# Design review: a nanobody against the PH domain of actin filament-associated protein 1-like 2

The target is the PH domain of *Xenopus laevis* actin filament-associated protein 1-like 2.

Target sequence: ALETSNYLNVLINSQWKSRYCCIKDGQLHFYQDRNKTKNAAQPVSLIGCDIIPQPTQDHLYSFRILQNGEELATLEAKSSEDMGHWLGLLLLESG

Starting nanobody, numbered sequentially rather than by an antibody scheme: DVQLQASGGGSVQAGGSLRLSCVASQNLSSRVVGGWYRQVPGSQRERVALIVDDRTAYAGSVEGRFTISRDNAKNSIYLQMNNLKPEDSAVYYCRALGLGDYWGQGTQVTVSS

Predicted starting complex, target first:
Amino acid sequence: ALETSNYLNVLINSQWKSRYCCIKDGQLHFYQDRNKTKNAAQPVSLIGCDIIPQPTQDHLYSFRILQNGEELATLEAKSSEDMGHWLGLLLLESG
Amino acid sequence: DVQLQASGGGSVQAGGSLRLSCVASQNLSSRVVGGWYRQVPGSQRERVALIVDDRTAYAGSVEGRFTISRDNAKNSIYLQMNNLKPEDSAVYYCRALGLGDYWGQGTQVTVSS
């Protein structure tokens, strides 16, 4: 079974920050840490989204969430396997 | 670099069946997302079905009629299409998404009434 929450790096205002990310009810939620006591950003809807890998030299496992051609988020997984896990979870929720 | 070869398209009467195949040039991890998309001229490419590990998802218009499956030993992703309708006519593209984003060349499906 695939896990629906874990830490990812999220690109916020041109800076990478670690966030506890959860998929719930067709949305991706961002929390400050695993205790989920404080939202760290507005959730993004995954309905109808697509996921585009965007590896760079410094961020090999990065990807973008797009909806209707508009970028909703840029994230980075910890490994190739972790990236595949998240891509699958996100696309399955999208529709 | 991974190359995907789609096949199995053709012409069929409404109510008929077709099985599409997508063969990858290299072994793909089970965590690579496999998918089938379709496109008619003048429209955006639409997602039809997805598979990763044991999980699948389908567009509502094909629910109950199409089944996506995967055979990792054969580096292949399949789409079984049953009870075909004229509205299913399109070019069908397979996709493999992981560290790279790879697409097949497409295979035409034509369903006549």

All structures and binding effects here are model predictions, so experiments might show something different.

## 1. Arg55→Lys and Leu97→Phe

In the starting binder, CDR2 Arg55 rests against target Leu2 and Leu92, and CDR3 Leu97 against target Pro53 and Leu87. The variant is predicted to lose affinity, so the starting design remains the parent. No reliable pose emerges. The phenyl ring may be too bulky, but its effect cannot be separated from the lysine's.

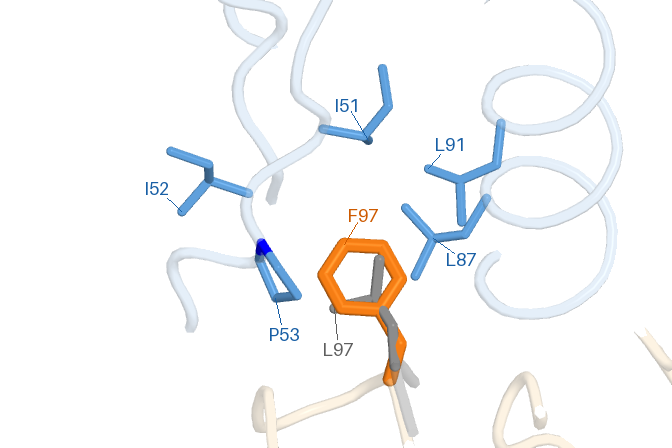
Leu97→Phe near target Pro53, Leu87 and Leu91, with the old side chain gray, the new one orange and target residues blue. Dashes in these pictures mark polar contacts in a single prediction; a bond that most other predictions lack is treated as absent in the text.

## 2. Val52→Ile and Leu97→Tyr

Binder Val52, in CDR2, lies against Gly88 and Leu92 of the target helix, while Leu97 meets target Pro53 and Leu87. With both mutations installed, the design is expected to be an inferior binder and is dropped. Its placement is uncertain. Both side chains grow, and either could crowd a close fit.

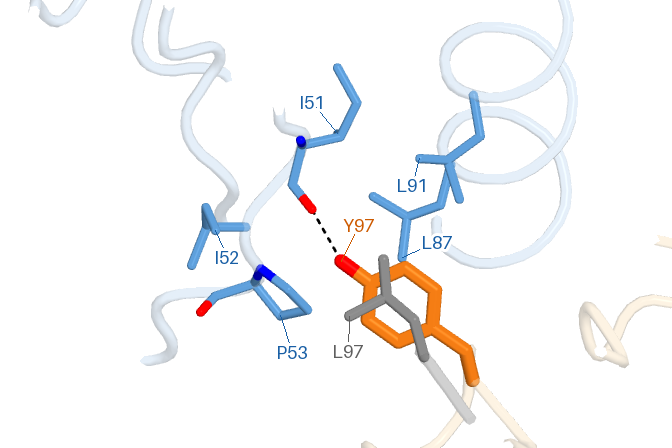
Leu97→Tyr beside target Ile51, Pro53 and Leu87.

## 3. Leu50→Glu and Asp101→Gln

The binder's CDR2 Leu50 covers target Leu91, and its CDR3 Asp101 leans on target Pro53. With these mutations in place, the modelled binder falls far short of the parent. There is no dependable pose, but burying a carboxylate against leucine would plausibly be costly.

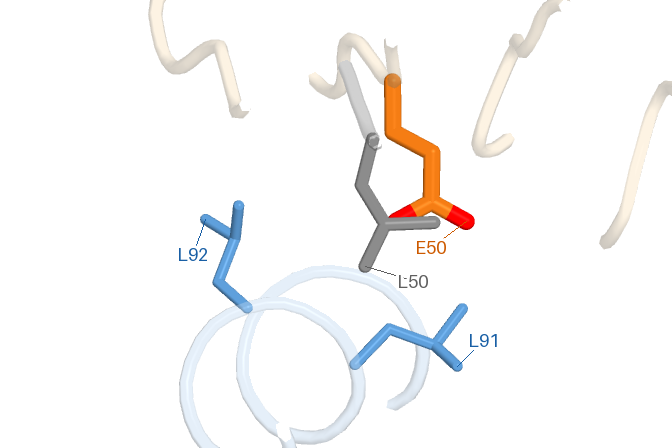
Leu50→Glu with target Leu91 and Leu92.

## 4. Asp53→Asn and Arg55→Ser

In CDR2, Asp53 only grazes target Leu2, whereas Arg55 lies against target Leu2 and Leu92. The pair produces about the same predicted binding as the parent, which is retained. Asn53 and Ser55 each just brush target Leu2, suggesting that neither original charge, nor the arginine's packing, is essential in this parent.

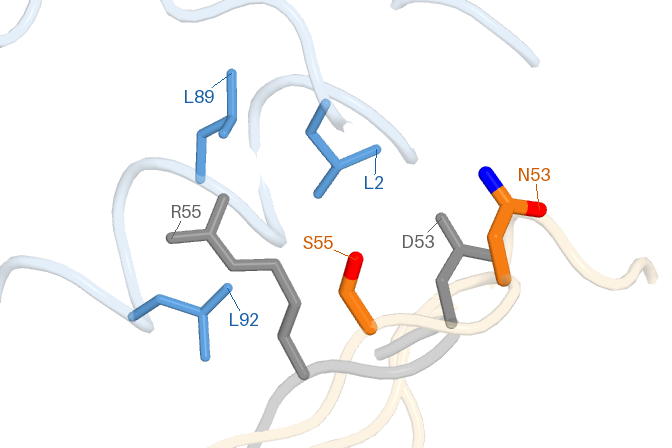
Arg55→Ser and Asp53→Asn near target Leu2, Leu89 and Leu92.

## 5. Arg95→Ser and Leu97→Phe

CDR3 Arg95 forms a salt bridge with target Asp50 and a hydrogen bond to the target's Ile51 backbone. Binder Leu97 contacts target Pro53 and Leu87. The variant is predicted to lose affinity and cannot be placed reliably. Serine lacks arginine's charge and reach, though the phenylalanine may share the blame.

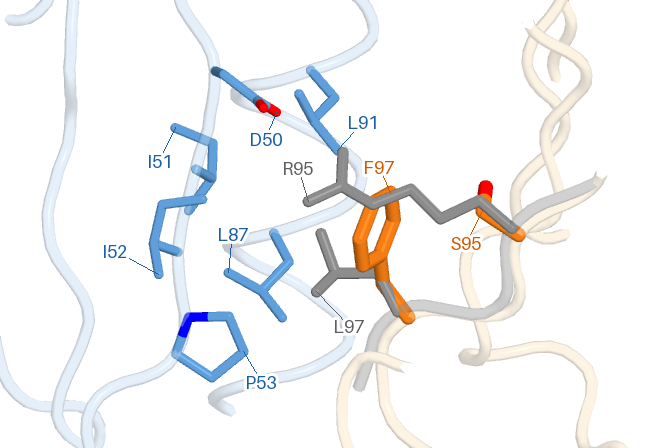
Leu97→Phe and Arg95→Ser overlaid on the parent's pose, near target Asp50, Ile51, Pro53 and Leu87.

## 6. Tyr58→Leu and Leu97→Tyr

CDR2 Tyr58 hardly reaches target Gly95, while Leu97 sits against target Pro53 and Leu87. With both replaced, the design is expected to bind less well than the parent. Its contacts are unresolved, but another loss with an aromatic residue at binder position 97 suggests limited room there.

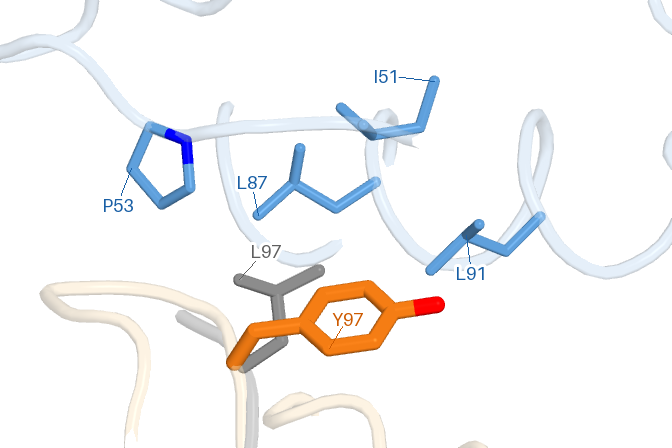
Leu97→Tyr overlaid on the parent's pose, beside target Pro53, Leu87 and Leu91.

## 7. Leu50→Met and Leu99→Gly

Binder Leu50 contacts target Leu91, and CDR3 Leu99 contacts target Tyr61. With these mutations in place, the binder is computed to underperform the parent. No clear binding geometry results. Glycine removes a hydrophobic side chain and methionine is more flexible than leucine, so either could weaken packing.

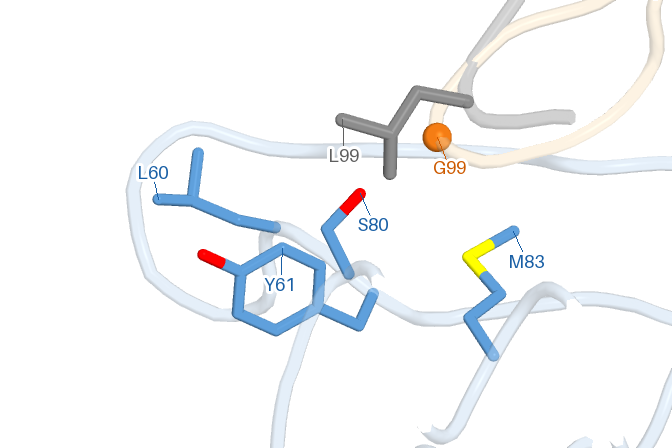
Leu99→Gly near target Leu60, Tyr61, Ser80 and Met83.

## 8. Ala57→Arg and Gly100→Arg

CDR2 Ala57 makes only glancing contact with target Leu92, as CDR3 Gly100 does with target Pro53. Together the mutations produce much tighter predicted binding, and this design becomes the parent.

Arg57 lies along target Leu92 and hydrogen-bonds to its backbone. Exposed carbonyls near a helix's C-terminal end generally suit a long, positive hydrogen-bond donor. Arg100 merely skims target Pro53 and Pro55, and binder framework Arg47 loses its salt bridge to target Asp50. The contacts point to Arg57, although neither mutation is tested alone.

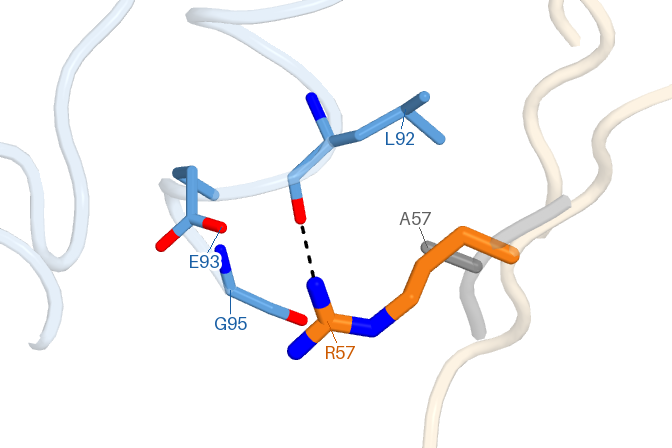
Ala57→Arg beside target Leu92, Glu93 and Gly95.

## 9. Leu97→His and Arg100→Lys

In the new parent, Leu97 still meets target Pro53 and Leu87, and Arg100 skims target Pro53 and Pro55. The variant is predicted to lose affinity. His97 touches target Ile51, Pro53, Leu87 and Leu91 and hydrogen-bonds to the Ile51 backbone, while binder Arg95 loses its own bond there. Lys100 grazes target Pro53. Histidine may pay for burying a polar ring while only replacing an existing bond.

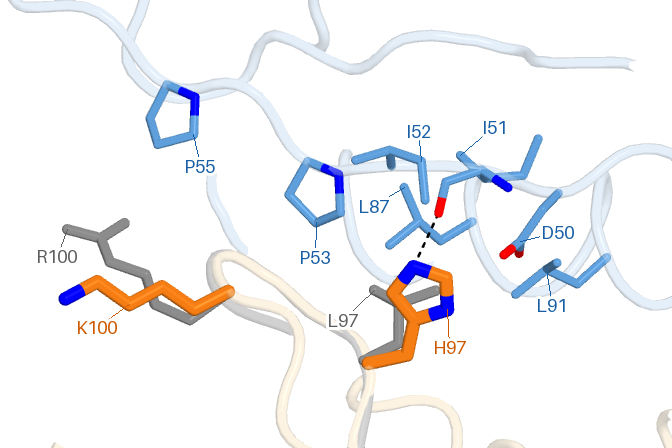
Leu97→His and Arg100→Lys with target Ile51, Pro53, Pro55 and Leu87.

## 10. Arg57→Tyr and Leu99→Tyr

Binder Arg57 holds target Leu92 through packing and a backbone hydrogen bond, and Leu99 rests on target Tyr61. With both tyrosines installed, the design is expected to be an inferior binder. Tyr57 settles on target Gly95 instead, while Tyr99 contacts target Tyr61 and Met83. Losing the hold on target Leu92 is a likely cost.

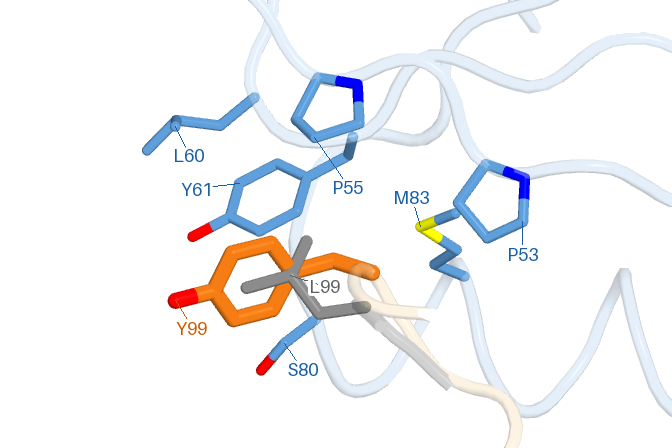
Leu99→Tyr among target Leu60, Tyr61, Ser80 and Met83.

## 11. Arg57→Ile and Arg100→Lys

This design replaces both added arginines, one bonded to target Leu92 and the other near target Pro53 and Pro55. The modelled binder underperforms the parent by a wide margin. Ile57 still touches target Leu92, but its side chain cannot donate a hydrogen bond, and Lys100 stays peripheral. Binder Val52 and Arg55 also lose their packing against target Gly88 and Leu92, respectively, suggesting that Arg57 helps seat CDR2.

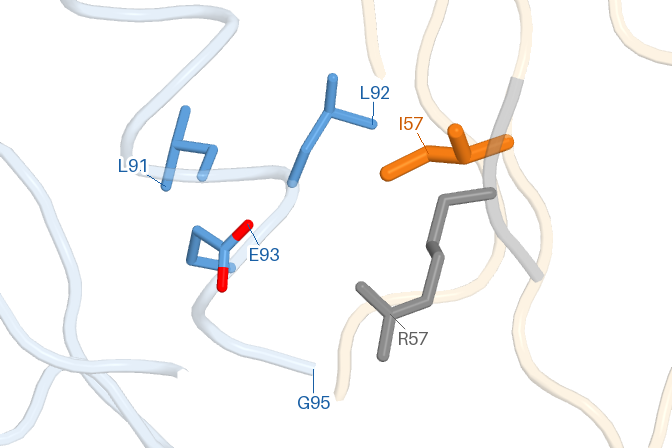
Arg57→Ile near target Leu91, Leu92, Glu93 and Gly95.

## 12. Leu50→Phe and Arg95→Gly

Binder Leu50 covers target Leu91, and Arg95 engages the target strand at Asp50 and Ile51. Compared with the parent, the pair produces much looser predicted binding, with no trustworthy pose. Glycine can make neither of arginine's side-chain interactions, and phenylalanine may crowd the target helix.

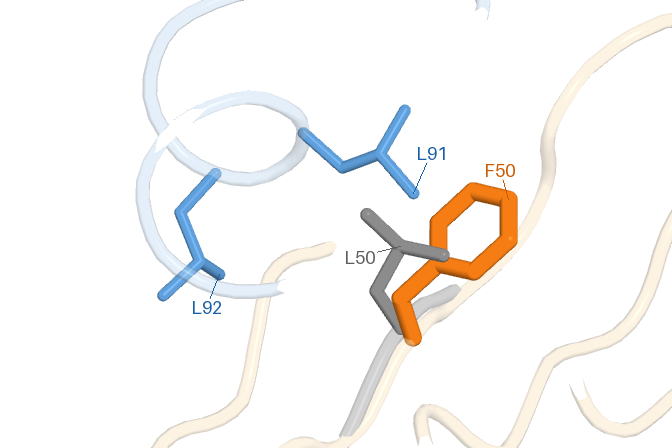
Leu50→Phe overlaid on the parent's pose, with target Leu91 and Leu92.

## 13. Asp53→Val and Arg95→Asp

Binder Asp53 lies at the fringe near target Leu2, while Arg95 pairs with target Asp50 and the Ile51 backbone. The variant is predicted to suffer a large loss of affinity. Its geometry is uncertain, but charge reversal probably turns attraction to target Asp50 into repulsion. The valine's share is unknown.

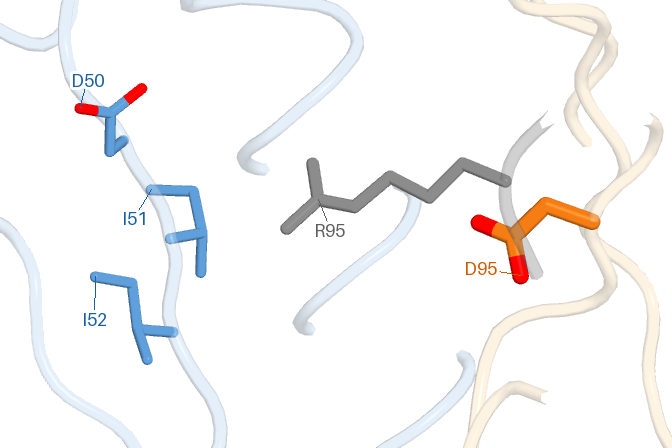
Arg95→Asp beside target Asp50, Ile51 and Ile52.

## 14. Arg31→Leu and Leu97→Val

In the parent, CDR1 Arg31 lies against target Glu81 and Gly84, and Leu97 against target Pro53 and Leu87. With both mutations installed, the design is expected to be a superior binder and becomes the parent.

Leu31 has no persistent target contact, and Val97 keeps only target Pro53. However, binder Val32 gains packing against target Gly84, and Val33 against target Leu91. The smaller side chains may let CDR1 settle onto the helix, though either mutation could be responsible.

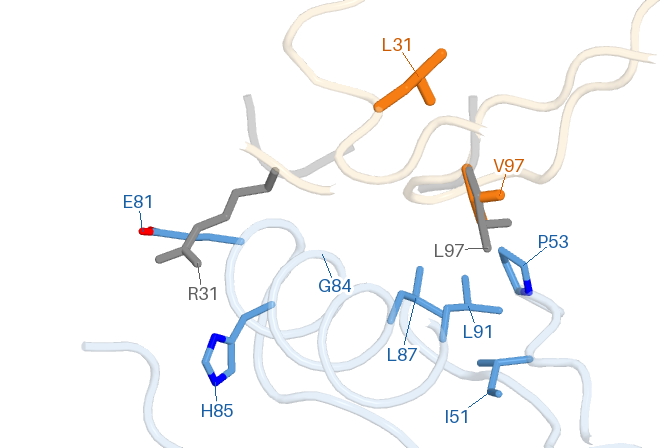
Leu97→Val and Arg31→Leu with target Pro53, Glu81, Gly84 and Leu87.

## 15. Gly98→Met and Leu99→Phe

CDR3 Gly98 lightly touches target Pro53, Met83 and Leu87, and Leu99 now nestles among target Tyr61, Ser80 and Met83. With these mutations in place, the binder is computed to fall far behind the parent. Met98 only brushes target Met83, while Phe99 loses target Tyr61 and makes only faint contacts. The added bulk probably unseats the loop.

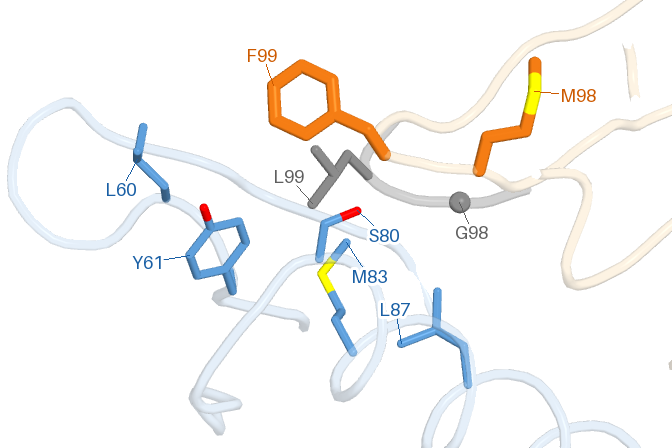
Leu99→Phe and Gly98→Met near target Tyr61, Ser80, Met83 and Leu87.

## 16. Gly34→Val and Leu99→Phe

CDR1 Gly34 has no lasting target contact, whereas Leu99 meets target Tyr61, Ser80 and Met83. The pair produces looser predicted binding than the parent. Phe99 shifts to target Pro55, Leu60 and Tyr61, Val34 remains out of contact, and binder Arg47 loses its hydrogen bond to target Ser94. The ring may fit leucine's site poorly, and valine could act indirectly.

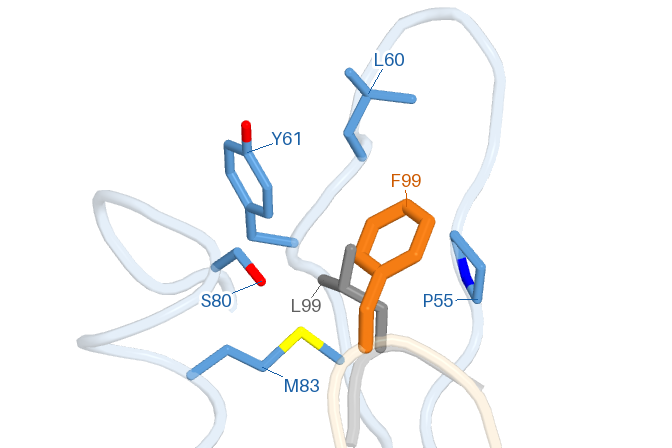
Leu99→Phe among target Pro55, Leu60, Tyr61, Ser80 and Met83.

## 17. Val33→Pro and Gly98→Met

CDR1 Val33 sits on target Leu87 and Leu91, and Gly98 skims target Pro53, Met83 and Leu87. The variant is predicted to lose affinity. Pro33 keeps both leucines and adds target Gly88, but binder Val32 loses target Gly84, and Met98 gains no firm contact. Proline may distort CDR1, or methionine may restrict a CDR3 conformation that glycine allows.

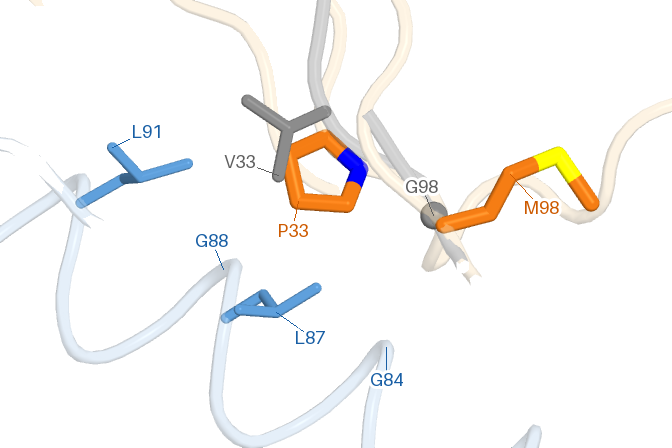
Val33→Pro and Gly98→Met with target Gly84, Leu87, Gly88 and Leu91.

## 18. Gly98→Phe and Leu99→Phe

Binder Gly98 grazes target Pro53, Met83 and Leu87, while Leu99 contacts target Tyr61, Ser80 and Met83. With two phenylalanines installed, the design is expected to bind less well, and the parent stands. Phe98 reaches target Ser80, and Phe99 rests on target Leu60 and Tyr61. Neither packs against target Met83, which may explain the loss.

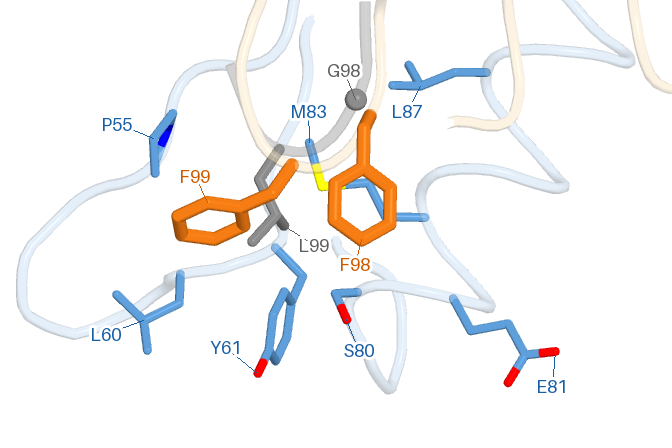
Leu99→Phe and Gly98→Phe near target Leu60, Tyr61, Ser80 and Met83.

## The best design and what the target wants

Design 14 is the best overall. It carries Arg31→Leu, Ala57→Arg, Leu97→Val and Gly100→Arg and is predicted to bind far better than the starting nanobody, with moderate confidence in the modelled interface.

Final sequence: DVQLQASGGGSVQAGGSLRLSCVASQNLSSLVVGGWYRQVPGSQRERVALIVDDRTRYAGSVEGRFTISRDNAKNSIYLQMNNLKPEDSAVYYCRAVGLRDYWGQGTQVTVSS

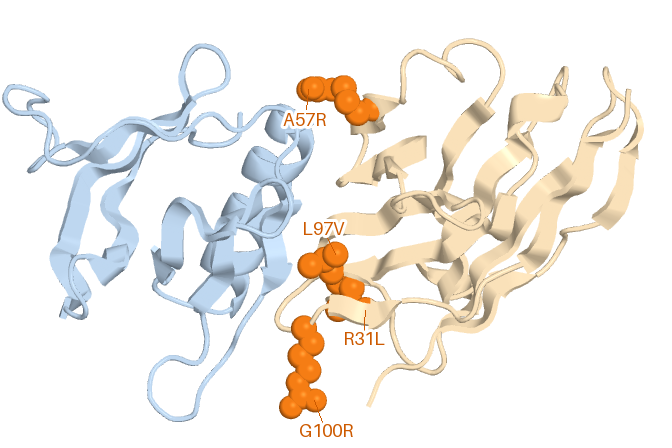
The final complex, with the target pale blue, the binder pale orange and side chains that differ from the start as orange spheres.

The predictions favor compact aliphatic side chains along the target helix: binder Val32, Val33, Leu50 and Val52 cover target Gly84, Leu87, Gly88, Leu91 and Leu92. In CDR3, they favor Val97 against target Pro53, glycine at 98, and Leu99 among target Tyr61, Ser80 and Met83.

Arginines appear to secure the edges of this patch. Binder Arg95 engages target Asp50 and the Ile51 backbone, Arg57 bonds to the target's Leu92 backbone, and Arg47 to target Ser94 and the Leu91 backbone. Binder Leu31 and Arg100 accompany predicted gains, but their own contacts do not explain them.

The predictions argue against replacing binder Arg57, Arg95 or Leu50, putting aromatic rings at 97 or 99, or adding bulk at 98. Because all mutations come in pairs, these preferences remain inferences. Overall, the modelled target favors small, close-fitting hydrophobic residues flanked by long, positively charged hydrogen-bond donors.